Client: My target is ribonuclease P protein component 2 from a Candidatus Woesearchaeota archaeon, and my binder is a nanobody.

Target: MRRETEEGKFSMKKIMPSLREKNRYIAYTIKTSKALNEKNAKKAMYDEIVRKLGELEAAKASLLILDDFKEGKGIIKVNNKYKDKVISALMLINELEGSNVNIETQGVSGTIKKLRRKFTN

Starting design: QVQLQESGGGLVQAGGSLRLSCAVSGISVGESTMYWYRQAPGKQRELVAIIYGQNKTAYADSAKGRFTISRDNTKNTVYLQMDNLKPEDTAVYYCNASFDDDDYWGQGTQVTVSS

How does the nanobody sit?

Consultant: All structures and outcomes here are computed, not measured. Numbering runs sequentially along each chain, without an antibody scheme.

CDR2 supplies much of the interface. Its Ile50, Tyr52 and Ala58, with framework Leu47, cover a hydrophobic patch formed by target Met12, Ile15, Met16 and Leu19, while its Gln54 hydrogen-bonds to the target's backbone. In CDR1, Glu31 pairs with target Arg116. In CDR3, Phe99, Asp100 and Asp101 meet target Ile112, Tyr25 and Lys22, respectively. Each round mutates the best design so far, the template.

Client: Binder Gly30 only grazes target Leu64. Does G30F disrupt association?

Consultant: No, association is predicted to improve, and this becomes the template. Phe30 rests on target Leu64 and Leu66, probably burying nonpolar surface that glycine leaves open. CDR2 also gains contacts with target Phe10 and Ala59.

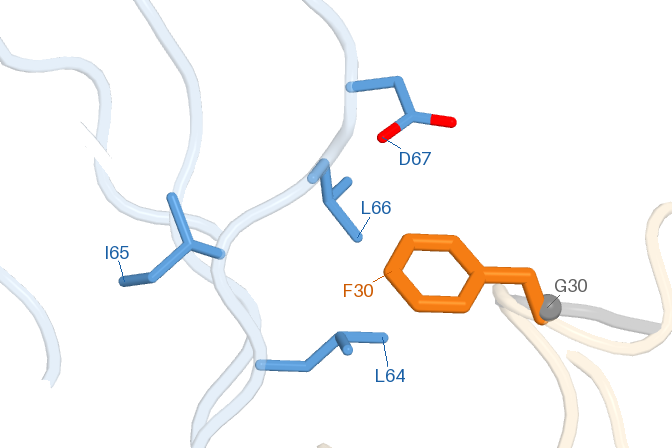
G30F, with the old residue gray, the new one orange, and target Leu64, Ile65, Leu66 and Asp67 blue. Dashes in these pictures mark polar contacts in a single prediction; the description keeps to bonds found in a majority of the models.

Client: Binder Ile50 lies against target Met12, Met16 and Leu19. Does I50F make a better or a worse binder?

Consultant: A far worse one, by prediction. No reliable pose emerges, so there are no contacts to inspect, but the ring may be too bulky for this patch.

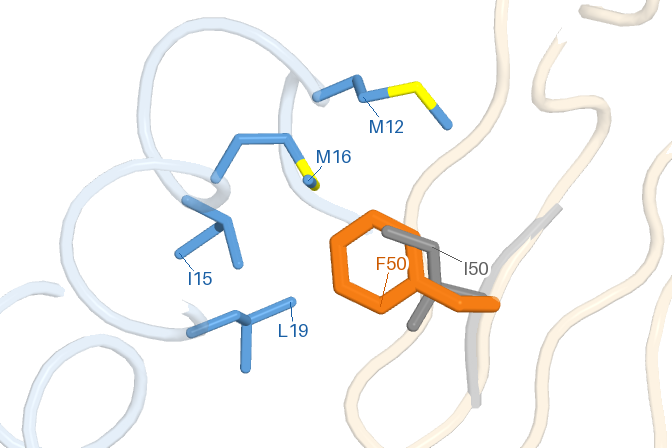
I50F beside target Met12, Ile15, Met16 and Leu19.

Client: Binder Phe30 covers target Leu64 and Leu66, while binder Lys56 touches target Gly8 and Phe10 and pairs with target Glu55. Would you expect F30G with K56L to bind less well than the template?

Consultant: Yes, much weaker binding is expected, with no dependable placement. Giving up the helpful ring probably contributes, but leucine's own effect cannot be separated.

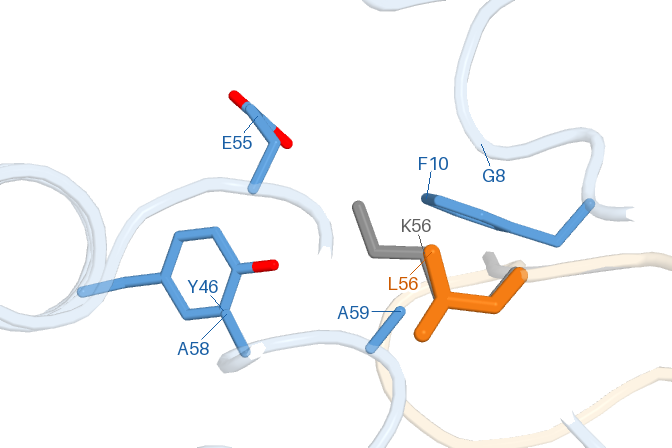
K56L among target Gly8, Phe10, Tyr46 and Glu55.

Client: Binder Ile50 sits on the hydrophobic patch, and binder Tyr59 leans on target Lys9. Briefly: I50V plus Y59E, and binding?

Consultant: Predicted to improve, so both join the template. Val50 keeps target Leu19, Glu59 forms a salt bridge with target Lys9, and binder Tyr35 reaches target Met16. The charge pair or the smaller side chain could be responsible; neither is isolated.

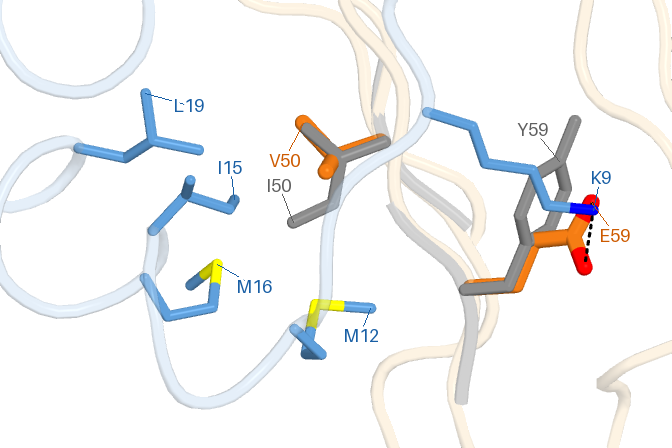
I50V and Y59E with target Lys9, Met12, Met16 and Leu19.

Client: Binder Gly53 skims target Ser62, Leu63 and Leu64, and binder Phe99 rests on target Ile112. Say what G53K with F99Y does to the interaction.

Consultant: It greatly loosens the modelled interaction, leaving the pose uncertain. Lysine may not fit where glycine sits, or the added hydroxyl may suit isoleucine poorly.

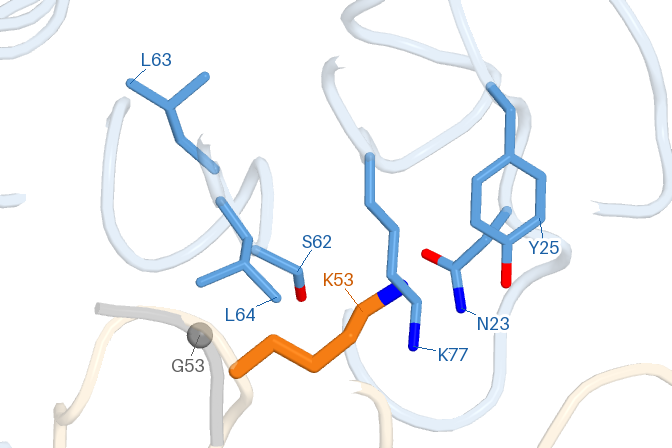
G53K near target Ser62, Leu63, Leu64 and Lys77.

Client: Does F99H alone, changing that same ring on target Ile112, disrupt association?

Consultant: Yes, severely, in the prediction. No convincing complex forms. Histidine is smaller and more polar than phenylalanine, so it probably makes a poorer partner for isoleucine.

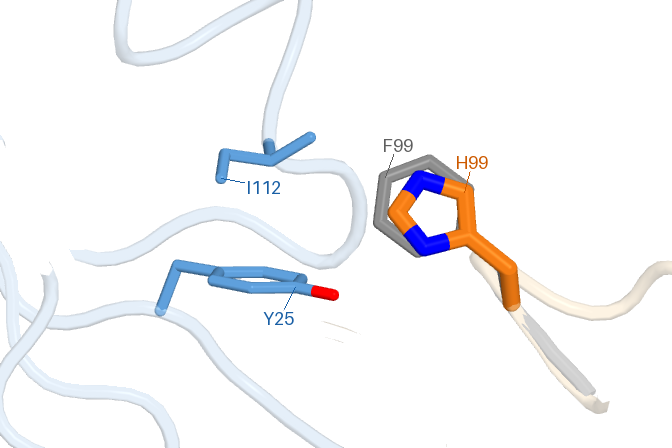
F99H beside target Tyr25 and Ile112.

Client: Binder Thr33 just brushes target Leu19. Is T33A a better or a worse binder?

Consultant: It is predicted to be far worse, with no settled pose. That faint contact does not explain so large a loss.

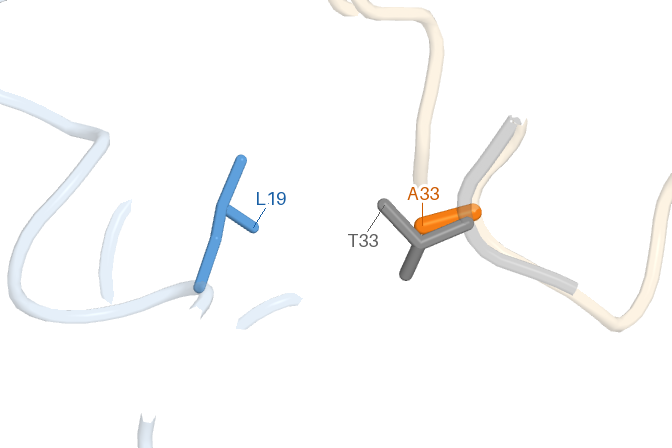
T33A next to target Leu19.

Client: Binder Tyr52 touches target Leu19 and Ser62 and hydrogen-bonds to the backbone of target Ala59. Binder Ala58 meets target Met12 and Ile15. Is Y52R with A58T expected to bind less well than the template?

Consultant: Yes, far weaker binding is predicted, and the binder cannot be placed reliably. Arginine may bring charge too near the hydrophobic patch, or threonine may crowd it.

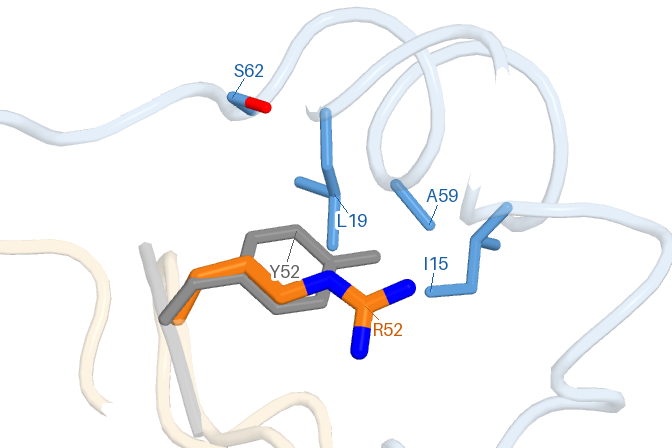
Y52R with target Ile15, Leu19, Ala59 and Ser62.

Client: Briefly: Y52H alone, replacing that same tyrosine, and binding?

Consultant: It sharply impairs predicted binding. His52 hardly reaches target Ala59 and Ser62. Binder Tyr37 gains a hydrogen bond to target Arg20, but binder Thr57 loses its backbone bonds to target Gly8 and Phe10. Tyrosine's reach and hydroxyl probably help seat the whole loop.

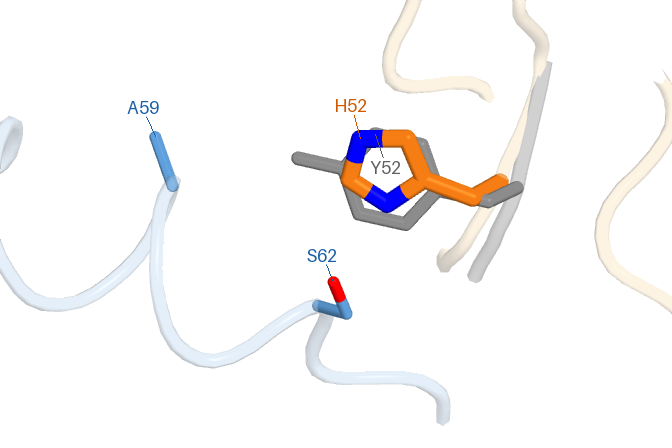
Y52H beside target Ala59 and Ser62.

Client: Binder Gly53 lies lightly along target Ser62 to Leu64, and binder Glu59 pairs with target Lys9. What does G53M with E59W do to the interaction?

Consultant: It is predicted to loosen it greatly, and no trustworthy pose remains. Tryptophan cannot keep the salt bridge, and position 53 may again lack room, but the causes are entangled.

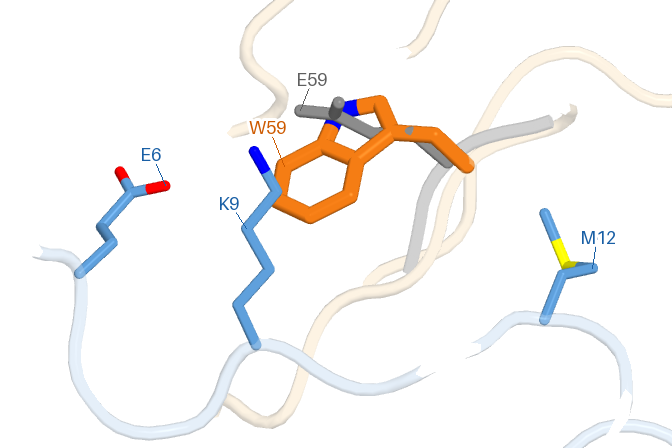
E59W near target Glu6, Lys9 and Met12.

Client: Back to binder Thr33, at the edge of target Leu19. Does T33V disrupt association?

Consultant: Yes, computed association suffers badly, with no clear pose. Valine is about threonine's size but, like alanine, lacks the hydroxyl. That group may support the binder's loop shape, though the target contacts cannot show this.

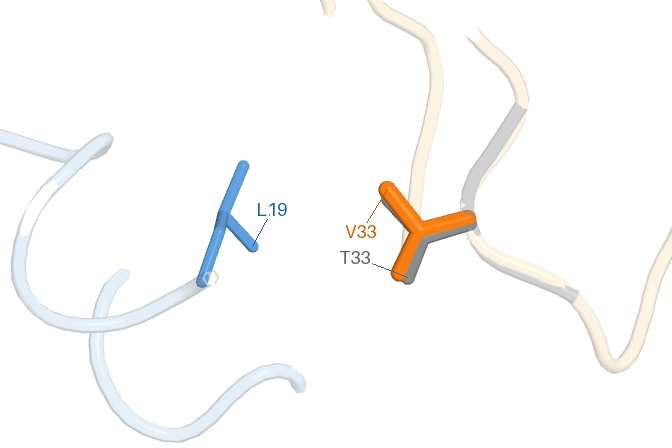
T33V next to target Leu19.

Client: In this template, binder Phe30 lies on target Leu64 and Asp67. Would you judge F30I better or worse?

Consultant: Worse, as modelled. Ile30 only grazes target Leu64, which suggests that being hydrophobic is not enough without the ring's reach and breadth.

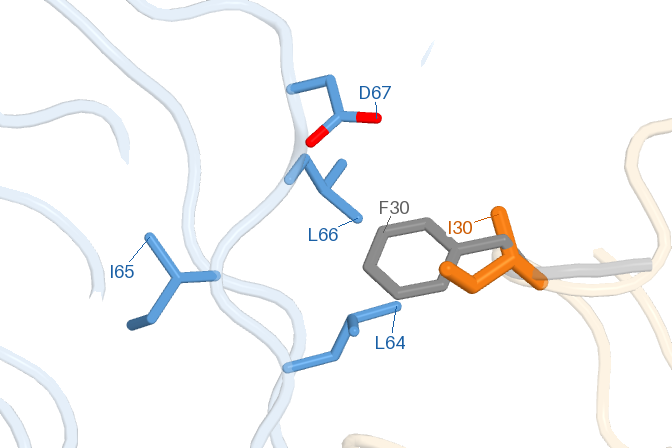
F30I with target Leu64, Ile65, Leu66 and Asp67.

Client: Binder Lys56 now touches target Gly8 and Phe10 and hydrogen-bonds to target Tyr46. Is K56F expected to bind less well than the template?

Consultant: No, far better binding is expected, and it becomes the template. Phe56 nestles among target Phe10, Ala58, Ala59 and Leu63. Filling this nonpolar pocket with a ring apparently outweighs losing lysine's hydrogen bond and the contact between binder Tyr35 and target Met16.

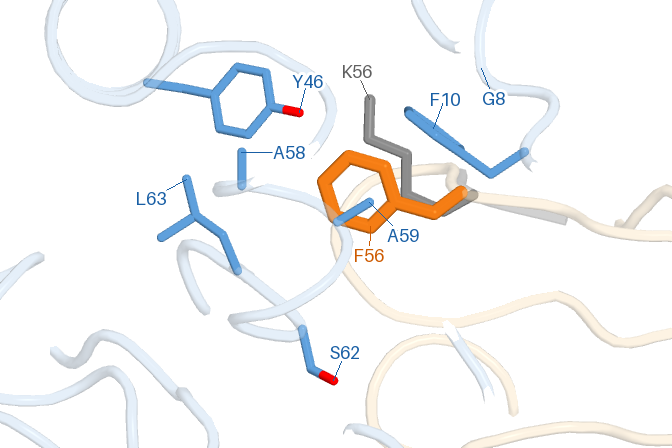
K56F among target Phe10, Tyr46, Ala58, Ala59 and Leu63.

Client: Binder Phe56 occupies that pocket, and binder Glu59 pairs with target Lys9. In brief: F56N plus E59Y, and binding?

Consultant: Heavily impaired in the prediction, without a credible pose. Small, polar asparagine probably fills the pocket poorly, and tyrosine gives up the charge pair. Their shares of the loss are unknown.

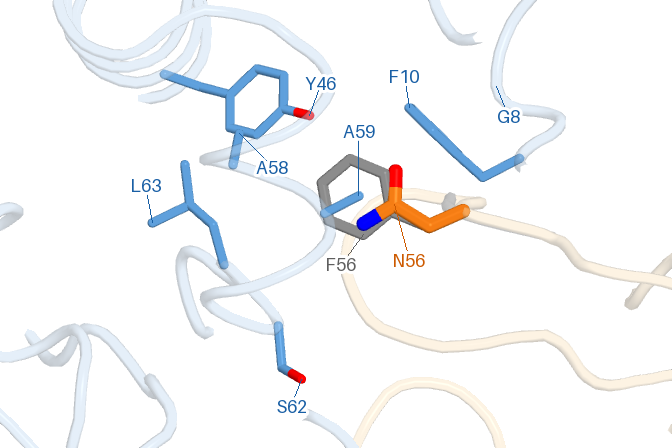
F56N among target Phe10, Ala58, Ala59 and Leu63.

Client: Binder Thr57 makes backbone-to-backbone hydrogen bonds with target Gly8 and Phe10. Say what T57L does to the interaction.

Consultant: Nothing notable; the predicted interaction holds, and the template keeps threonine. Leu57 retains those bonds and adds contact with target Lys9. The side chain probably matters little because the backbone does the bonding.

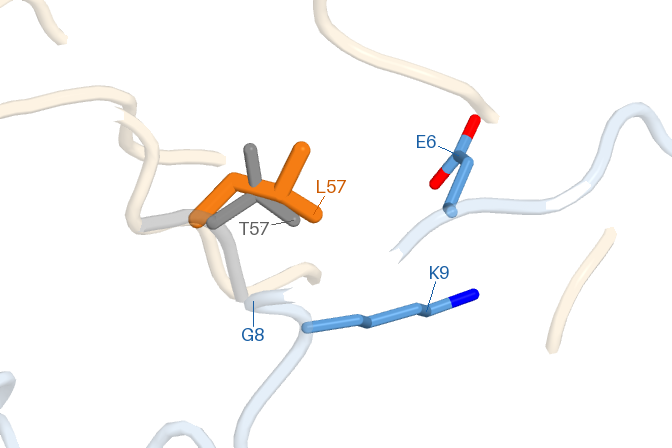
T57L beside target Glu6, Gly8 and Lys9.

Client: Binder Phe30 still rests on target Leu64. Does F30G by itself disrupt association?

Consultant: Yes, a large disruption is predicted. Gly30 makes no lasting contact with the target, so the ring appears to matter even with binder Phe56 in place.

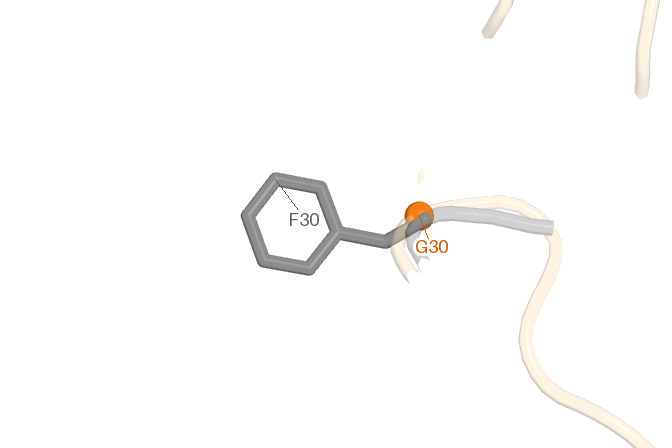
Close-up of the binder's F30G mutation.

Client: Binder Asp100 lies against target Tyr25 and hydrogen-bonds to it. Does D100Y give a better or a worse binder?

Consultant: A far worse one is predicted, and its placement is unresolved. A bulky ring probably cannot reproduce the short carboxylate's hydrogen bond in that space.

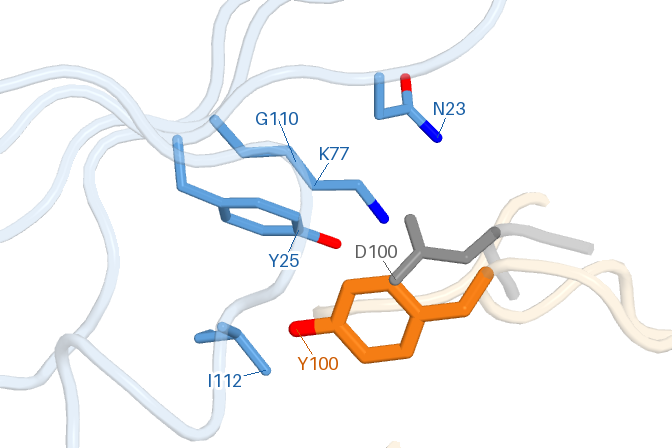
D100Y near target Asn23, Tyr25, Lys77 and Ile112.

Client: Binder Gln54 touches target Tyr46 and hydrogen-bonds to the backbone of target Leu63 and Ile65. Would you expect Q54L to bind less well?

Consultant: Yes, weaker binding is expected. Leu54 keeps target Tyr46 but loses those bonds, and binder Phe56 slips off target Leu63. Despite some new packing elsewhere, the loop probably misses glutamine's amide as an anchor.

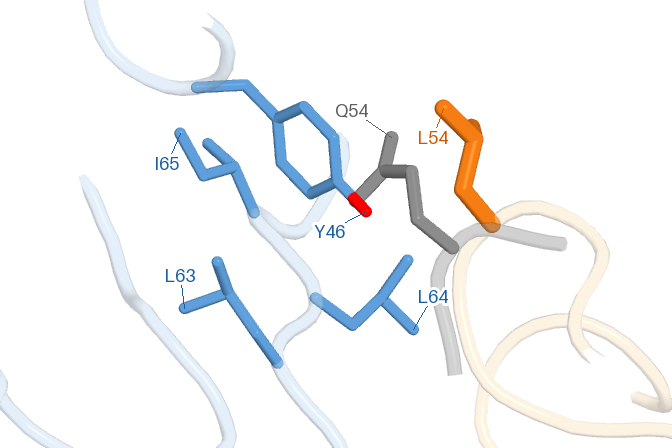
Q54L with target Tyr46, Leu63, Leu64 and Ile65.

Client: Binder Tyr35 scarcely reaches target Leu19. Briefly: Y35Q and binding?

Consultant: No appreciable effect is predicted, so the template stays. Gln35 has no persistent target contact, while binder Phe30, Tyr52 and Gln54 gain some packing. Position 35 seems peripheral here.

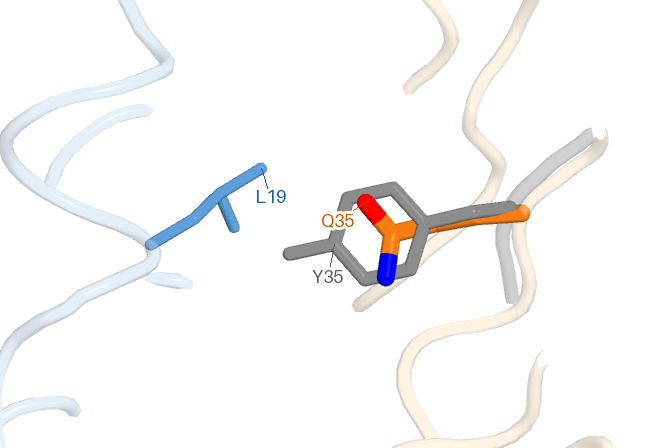
Y35Q next to target Leu19.

Client: Which design comes out best overall?

Consultant: The one carrying G30F, I50V, K56F and Y59E. It is predicted to bind far better than the start, with a confidently modelled interface.

Final design: QVQLQESGGGLVQAGGSLRLSCAVSGISVFESTMYWYRQAPGKQRELVAVIYGQNFTAEADSAKGRFTISRDNTKNTVYLQMDNLKPEDTAVYYCNASFDDDDYWGQGTQVTVSS

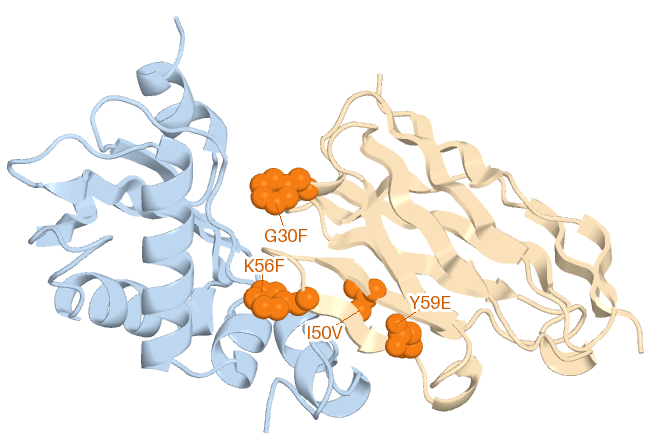
The whole final complex, with the target pale blue, the binder pale orange, and side chains that differ from the start as orange spheres.

Client: So what does this target want from a binder?

Consultant: The predictions favor aromatic rings at three binder positions: Phe56 in the pocket by target Phe10 and Leu63, Phe30 on target Leu64, and Tyr52 reaching from target Leu19 to the backbone of Ala59. Over the methionine-rich patch, they favor modest nonpolar side chains, as in binder Leu47, Val50 and Ala58.

Around that packing, they favor matched polar groups: binder Gln54 against the target's backbone, Asp100 on target Tyr25, and probably Glu59 opposite target Lys9, although position 59 never changes alone. Binder Thr33 and Phe99 are worth keeping, even though the final contacts do not explain why. Positions 35 and 57 tolerate the mutations tried.

They disfavor a bulky ring at binder position 50 or 100, shrinking the residues at 30 or 52, and removing the polar group at 33 or 54. Long side chains at 53 also look risky, though that evidence comes only from paired mutations.